# Fitting a minibinder to a CGNR zinc finger protein

The surface this binder covers is a largely hydrophobic stretch of helix, bordered by loops that mix oily and polar side chains. It belongs to a zinc finger CGNR domain-containing protein from Actinomycetes, and the binder is a 70-residue helical miniprotein. All structures and changes in binding described here come from computation, not measurement.

Target sequence: MHLNPYGEYAVLLAASLAGDWPDDRAGIMARTREVGMTMDFPTAPDDHPRTREVIDDWLAVVDASDPRERARLFNEQMAAAAAYPRLTDHDGEGWHLHYRDEVQPLPDVLRAVISVGTALHLTTRGMHRLHRCAAADIPTNPCSAVVVDITRNGRQQYCSVRCANRAAVRRHRARAAHQRRPA

Starting binder: SNGGFMSAEEARKAASELLEAAREAKREGEPFSVVRLHLLFLRIWLPYMPKEAREYVREKLDKTEEIVNS

Modelled complex:
């Protein structure tokens, strides 16, 4: 089905958290289980607000209006995730990548998973497959959801059938109003 | 459910799937940066794997890296 079983769930998780932000850490953990993450992570006091920061940083990548800026922000998020192999000055003997054998708190894992999983999804499936729902253009009730396009044709514009229907109704009403407009 | 860390069987299966995806990406002529992303994604999970799986997965990861770099 996919060549990348972990990258796709990571992007879907990010979009789920962004679209319906949980009240607490337990809510975040429930979302991770919904996308198939069966692991648990050490608890730290700041897990909830630090995970919010991960999602906000991810949204900045989603919202970049210029492809160069988007690529730059994307590379910055990957660099933060790649701090997973660390440059260390442990005893001043020079730079080398150091692979840690310790688990990390939930926000640190999610930053790595979401950043690298997003990169893998976009570079294997297409850079266009991550964007805001086209119903964001409905001024009376704009949608703030992010589209993660996993469809075969890569042309998904709406986060849901509901938003597609809202947009279709709006277009129909606009055409009807235009036809009734006096000359 | 409220599970523990990834089981060793799950870890070995996930590793096999990602490493096969990396080899397939190379065979299909994907850019090396894309091939390497599969390996990077697996490296993120390595310290979170059960100890019983880590040595096995590290060995397979290293071998696959040699293959895709050749």
């Amino acid at each position: 089905m996919h060549l990348n079983p972990y990258g796709e769930y990571a992007v879907l998780l990010a979009a789920s958290l962004a679209g319906d932000w949980p009240d607490d850490r337990a809510g975040i953990m429930a979302r991770t289980r919904e996308v198939g993450m069966t692991m648990d992570f050490p608890t730290a006091p700041d897990d909830h607000p630090r995970t919010r920061e991960v999602i906000d940083d991810w949204l900045a990548v989603v919202d970049a209006s210029d492809p160069r800026e988007r690529a730059r922000l994307f590379n910055e998020q990957m660099a933060a995730a790649a701090a997973y192999p660390r440059l260390t000055d442990h005893d001043g003997e020079g730079w080398h990548l150091h692979y840690r054998d310790e688990v990390q708190p939930l926000p640190d894992v999610l930053r790595a998973v979401i950043s690298v999983g997003t990169a893998l999804h976009l570079t294997t499936r297409g850079m266009h497959r991550l964007h805001r729902c086209a119903a964001a253009d409905i001024p009376t009730n704009p949608c703030s959801a992010v589209v993660v396009d996993i469809t075969r044709n890569g042309r998904q514009q709406y986060c849901s059938v509901r938003c597609a229907n809202r947009a279709a109704v709006r277009r129909h009403r606009a055409r009807a109003a235009h036809q009734r407009r006096p000359a | 459910s409220n599970g523990g860390f990834m089981s060793a069987e799950e870890a070995r299966k996930a590793a096999s799937e990602l490493l096969e995806a990396a080899r397939e990406a190379k065979r299909e002529g994907e850019p090396f940066s894309v091939v390497r992303l599969h390996l990077l994604f697996l490296r993120i999970w390595l310290p979170y794997m059960p100890k019983e799986a880590r040595e096995y997965v590290r060995e397979k990861l290293d071998k696959t890296e040699e293959i895709v770099n050749s």

The binder's second helix makes most of the initial contacts, from Leu37, on the target's Ala119 and Leu120, to Tyr48, which hydrogen-bonds to the backbone of the target's Gln104. Each round alters the running best and is judged against it.

## His38Asn

What happens when the binder's His38, which rests on the target's Leu120 from the second helix, becomes asparagine? The substitution is predicted to strengthen binding, and it enters the running best.

Asn38 keeps that contact and adds the target's Leu3. The binder also shifts, bringing its Val34 against the target's Met1 and Thr124 and its Phe5 against the target's Met37, while giving up some contact with the target's helix. A smaller side chain may allow a better seating.

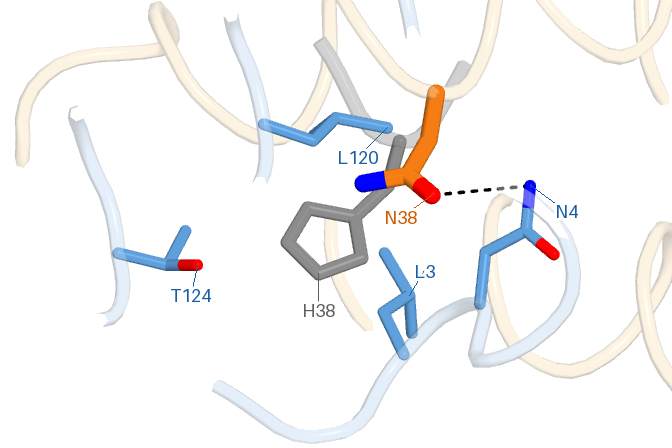
His38Asn, with the old side chain in gray, the new one in orange, and the target's Leu3, Asn4, Leu120 and Thr124 in blue. The close-ups each come from a single predicted structure, whose polar contacts are dashed; the text follows the consensus of the predictions, so the two can differ.

## Gly4Asn

Does it matter if Gly4, a binder loop residue that grazes the target's Thr38, becomes asparagine? Predicted binding is essentially unchanged, so glycine stays. Asn4 only brushes the target's Gly36, and is probably too peripheral to contribute.

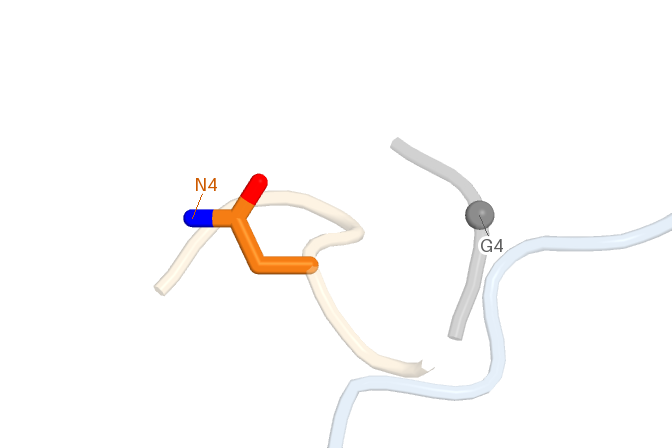
Gly4Asn, with the old binder superimposed on the new pose.

## Glu17Met

Glu17, in the binder's first helix, lies at the very edge of the target's Leu3. How does methionine fare there? It is predicted to weaken binding and is dropped.

Met17 makes equally faint contact, while the binder's Phe5, Val34 and Trp45 lose the target's Tyr9, Met1 and Val109, respectively. Those losses may matter, but the local contacts offer no explanation.

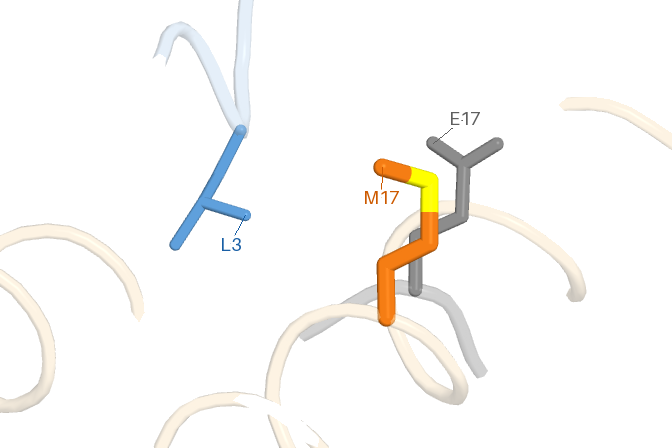
Glu17Met beside the target's Leu3.

## Glu10Leu + Leu18Met + Val34Leu + Glu65Phe

What comes of changing all three binder helices together? Beforehand, the binder's Leu18 sits against the target's Leu3, and its Val34 against the target's Met1 and Thr124. Its Glu10 skims the target's Tyr6, and its Glu65 the target's Leu97 and Tyr99.

The combination is predicted to weaken binding, and the running best stands. This variant cannot be placed reliably on the target, so its contacts are unknown and no single substitution can be blamed.

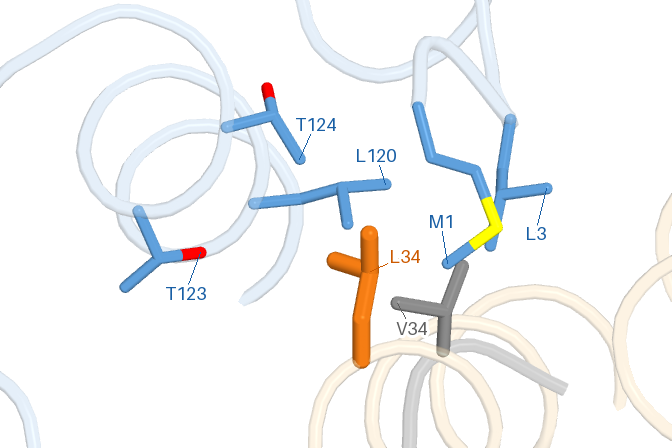
Val34Leu among the target's Met1, Leu3, Leu120, Thr123 and Thr124.

## Phe41Met

The binder's Phe41, midway along the second helix, meets the target's Tyr6, Gly7, Val113 and Val116. What if methionine replaces it? This is predicted to strengthen binding greatly, and Met41 is carried forward.

Its contacts narrow to the target's Val113 and Val116, and among other adjustments the binder's Phe5 picks up the target's Met39. A flexible hydrophobic chain plausibly fits against these valines more easily than a rigid ring.

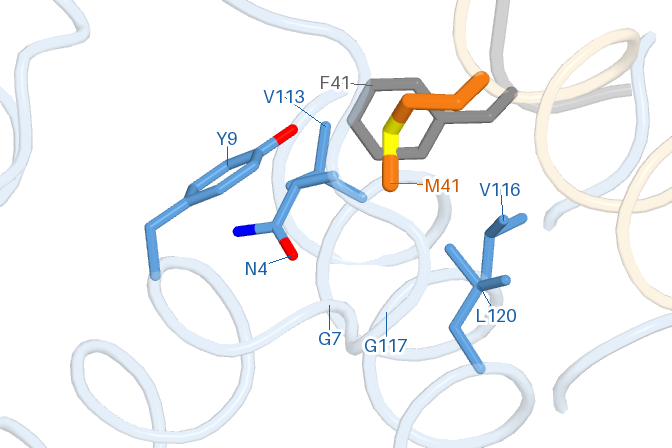
Phe41Met with the target's Gly7, Val113, Val116 and their neighbours.

## Asn38Glu

How does glutamate compare with the binder's Asn38, which now leans on the target's Leu3? Binding is predicted to weaken, so asparagine remains. Glu38 lies against the target's Leu120 instead, and placing a charge among leucines probably costs hydration without supplying a partner.

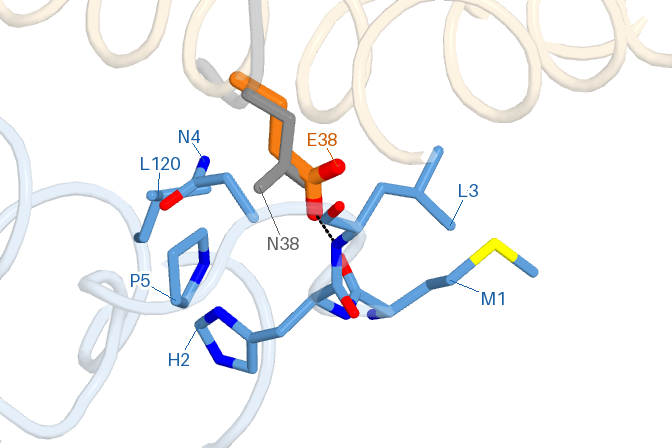
Asn38Glu near the target's Leu3, Asn4 and Leu120.

## Leu46Phe

Leu46, on the binder's second helix, has no lasting contact with the target. Does phenylalanine make a difference? The substitution is predicted to leave binding about the same and is not adopted here. Both Phe46 and the binder's Arg58 now reach the target's Tyr99, but these contacts apparently add little.

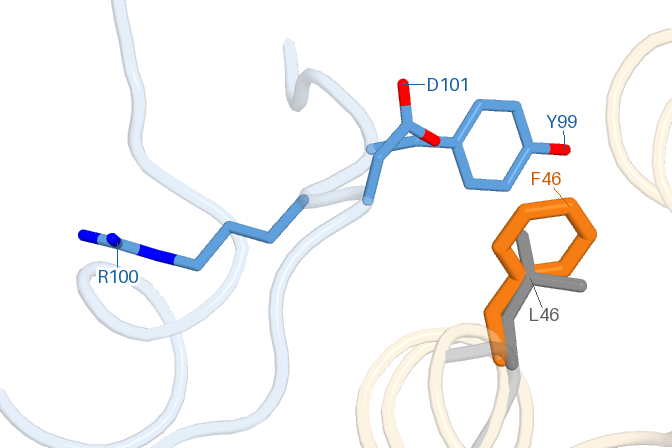
Leu46Phe alongside the target's Tyr99, Arg100 and Asp101.

## Pro47Trp

Near the end of the second helix, the binder's Pro47 nestles against a target loop at Asp101, Glu102 and Val103. What does tryptophan do in its place? It is predicted to weaken binding sharply, and proline is retained.

Trp47 touches the target's Arg100, Glu102, Val103 and Gln104, and hydrogen-bonds to that arginine's backbone. However, the binder moves, separating its Phe5 from the target's Met39 and its Trp45 from the target's Val109. Accommodating the ring may disturb the wider fit.

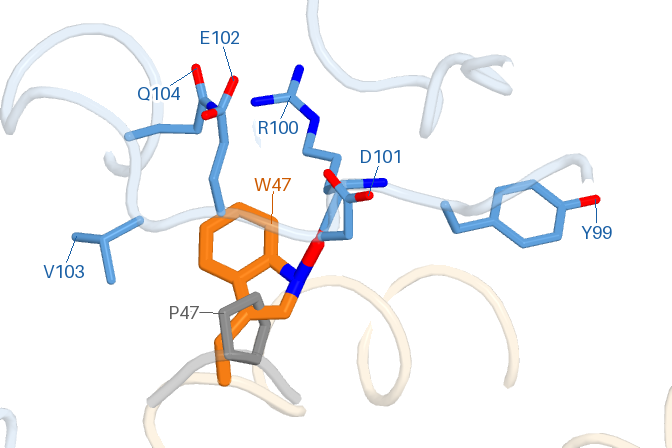
Pro47Trp and the target loop from Tyr99 to Gln104.

## Pro47His

And if histidine takes that proline's place against the target's Asp101, Glu102 and Val103? This too is predicted to weaken binding greatly, leaving the running best as it is. His47 holds on to only the target's Asp101. Together, the two variants suggest that proline's compact shape or constrained backbone suits this loop.

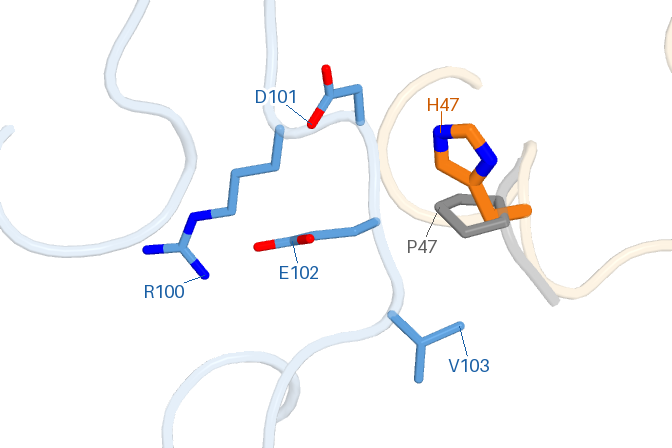
Pro47His facing the target's Arg100, Asp101, Glu102 and Val103.

## Met41Trp

What follows when the binder's Met41, lying on the target's Val113 and Val116, becomes tryptophan? A large weakening of binding is predicted, so methionine stays.

Trp41 keeps the valines, spreads onto the target's Tyr6, Gly7, Ala10, Gly117 and Leu120, and hydrogen-bonds to its Asn4. Meanwhile, the binder's Arg43 leaves the target's Tyr99 and approaches the target's Arg100, another positive charge. Crowding and repulsion could outweigh the added contact.

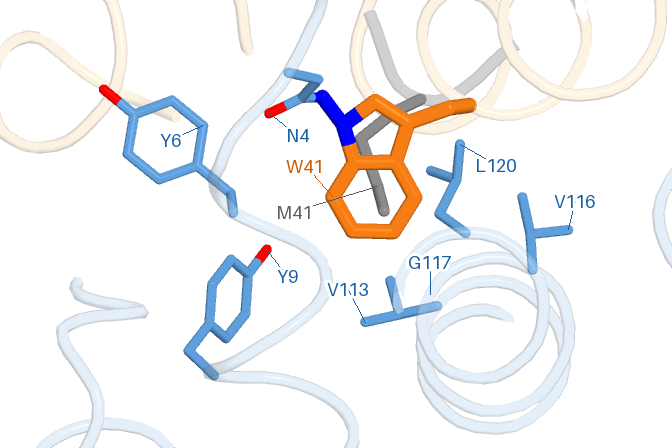
Met41Trp amid the target's Asn4, Tyr6, Val113, Val116 and Leu120.

## Trp45Val

From the second helix, the binder's Trp45 spans the target's Met37, Met39, Val109 and Val113. What is the effect of valine? Predicted binding holds about steady, and the running best keeps tryptophan. Val45 reaches only the target's Met39, which suggests that the large ring's other contacts bring little net benefit.

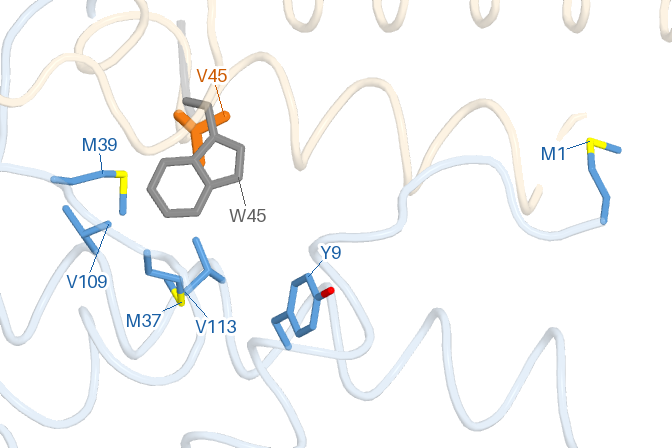
Trp45Val with the target's Met37, Met39, Val109 and Val113.

## Glu30Gln + Phe32Leu + Trp45Ile + Leu46Phe

The binder's loop residues Glu30 and Phe32, like its Leu46, make no consistent contact, whereas its Trp45 covers the target's Met37, Met39, Val109 and Val113. What happens when all four change? The set is predicted to strengthen binding and becomes the running best.

Ile45 meets the target's Tyr6 and Met39, Phe46 grazes the target's Tyr99 and Asp101, and the altered loop residues still lack steady contacts. Elsewhere, the binder's Asn38 gains a hydrogen bond to the target's Asn4, while its Met41 and Phe5 reach the target's Tyr6 and Thr38, respectively. This repacking may explain the gain, but no substitution can be credited alone.

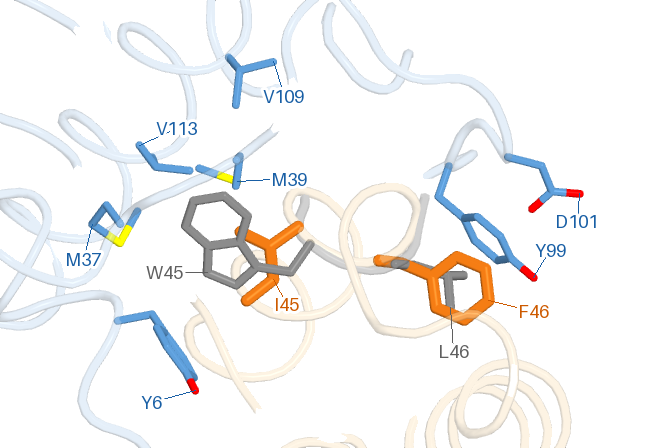
Trp45Ile + Leu46Phe near the target's Tyr6, Met37, Met39, Tyr99 and Asp101.

## Leu42Tyr

How does tyrosine behave in place of the binder's Leu42, a second-helix residue in light contact with the target's Asn4 and Tyr6? It is predicted to weaken binding severely and is discarded.

Tyr42 merely skims the target's Leu3, Asn4 and Tyr6, and the binder's Ile45 loses that target tyrosine. The ring may disrupt nearby packing, though the contacts hardly explain so large an effect.

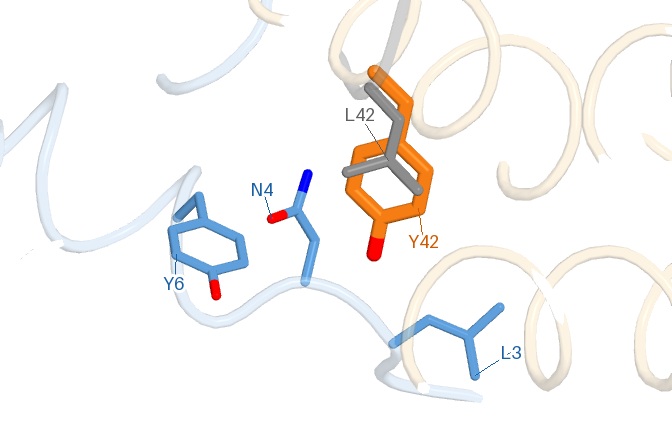
Leu42Tyr next to the target's Leu3, Asn4 and Tyr6.

## Met41Phe

The binder's Met41 now touches the target's Tyr6, Val113 and Val116. How does the original phenylalanine do in these altered surroundings? Restoring it is predicted to weaken binding, so Met41 remains.

The ring adds the target's Gly7, but the binder's Ile45 parts from the target's Tyr6. Methionine again seems easier to accommodate than an aromatic side chain.

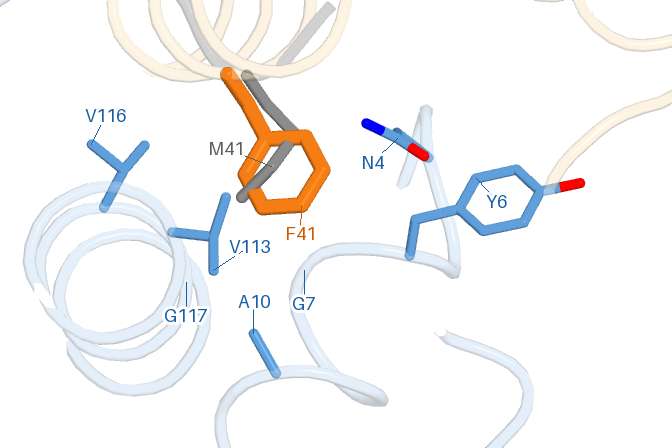
Met41Phe among the target's Tyr6, Gly7, Val113 and Val116.

## Asn38Trp

The binder's Asn38 lies against the target's Leu3 and Leu120 and hydrogen-bonds to its Asn4. What does tryptophan bring? The substitution is predicted to weaken binding greatly and is not kept.

Trp38 touches the same residues plus the target's Met1, but the hydrogen bond disappears. Taken with histidine and glutamate, this points to a site suited to a small, neutral, polar side chain.

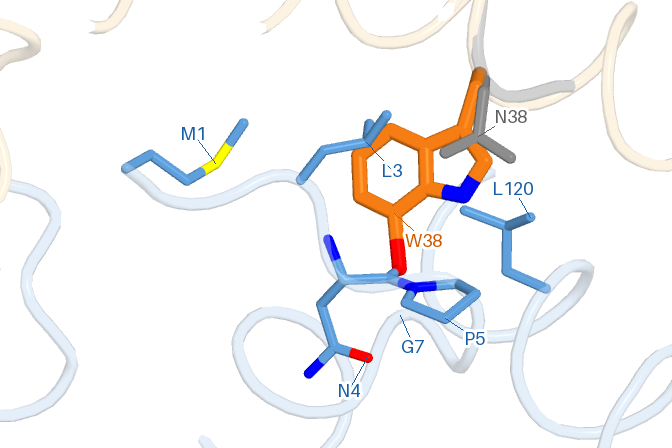
Asn38Trp beside the target's Met1, Leu3, Asn4 and Leu120.

## The resulting design and what the target favors

The best design overall carries Glu30Gln + Phe32Leu + His38Asn + Phe41Met + Trp45Ile + Leu46Phe. It is predicted to bind far more strongly than the starting binder, and its interface is modelled with confidence.

Final binder: SNGGFMSAEEARKAASELLEAAREAKREGQPLSVVRLNLLMLRIIFPYMPKEAREYVREKLDKTEEIVNS

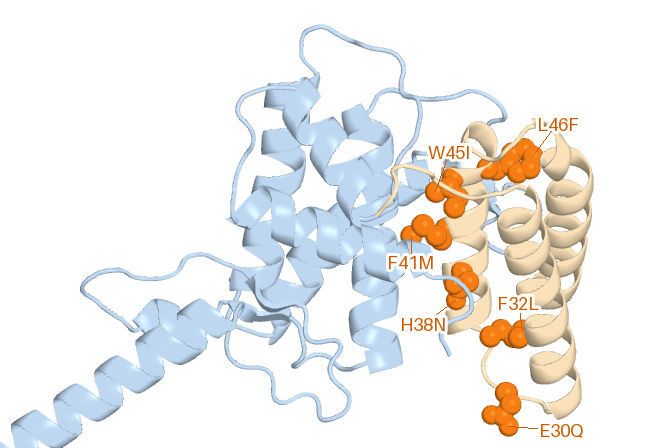
The whole final complex, with the target in pale blue, the binder in pale orange, and side chains that differ from the start as orange spheres.

The predictions favor a binder helix that lays a hydrophobic face, here Leu37, Leu40, Met41 and Ile44, along the target's helix from Ala112 to Leu120. Around it, the binder's Phe5 and Tyr48 cover the target loop containing Met39, and Tyr48 hydrogen-bonds to the backbone of the target's Gln104. The binder's Arg58 adds a salt bridge to the target's Asp101. Apart from Met41, these positions are never varied, so their importance is inferred from the structure.

The clearest predicted preferences on the binder are a small neutral amide at 38, a flexible hydrophobic chain at 41 and proline at 47. Leucine is favored over tyrosine at 42, while 45 tolerates hydrophobic side chains smaller than tryptophan. The predictions argue against a negative charge at 38 and against aromatic rings at 38, 41, 42 and 47, even where a ring touches more of the target.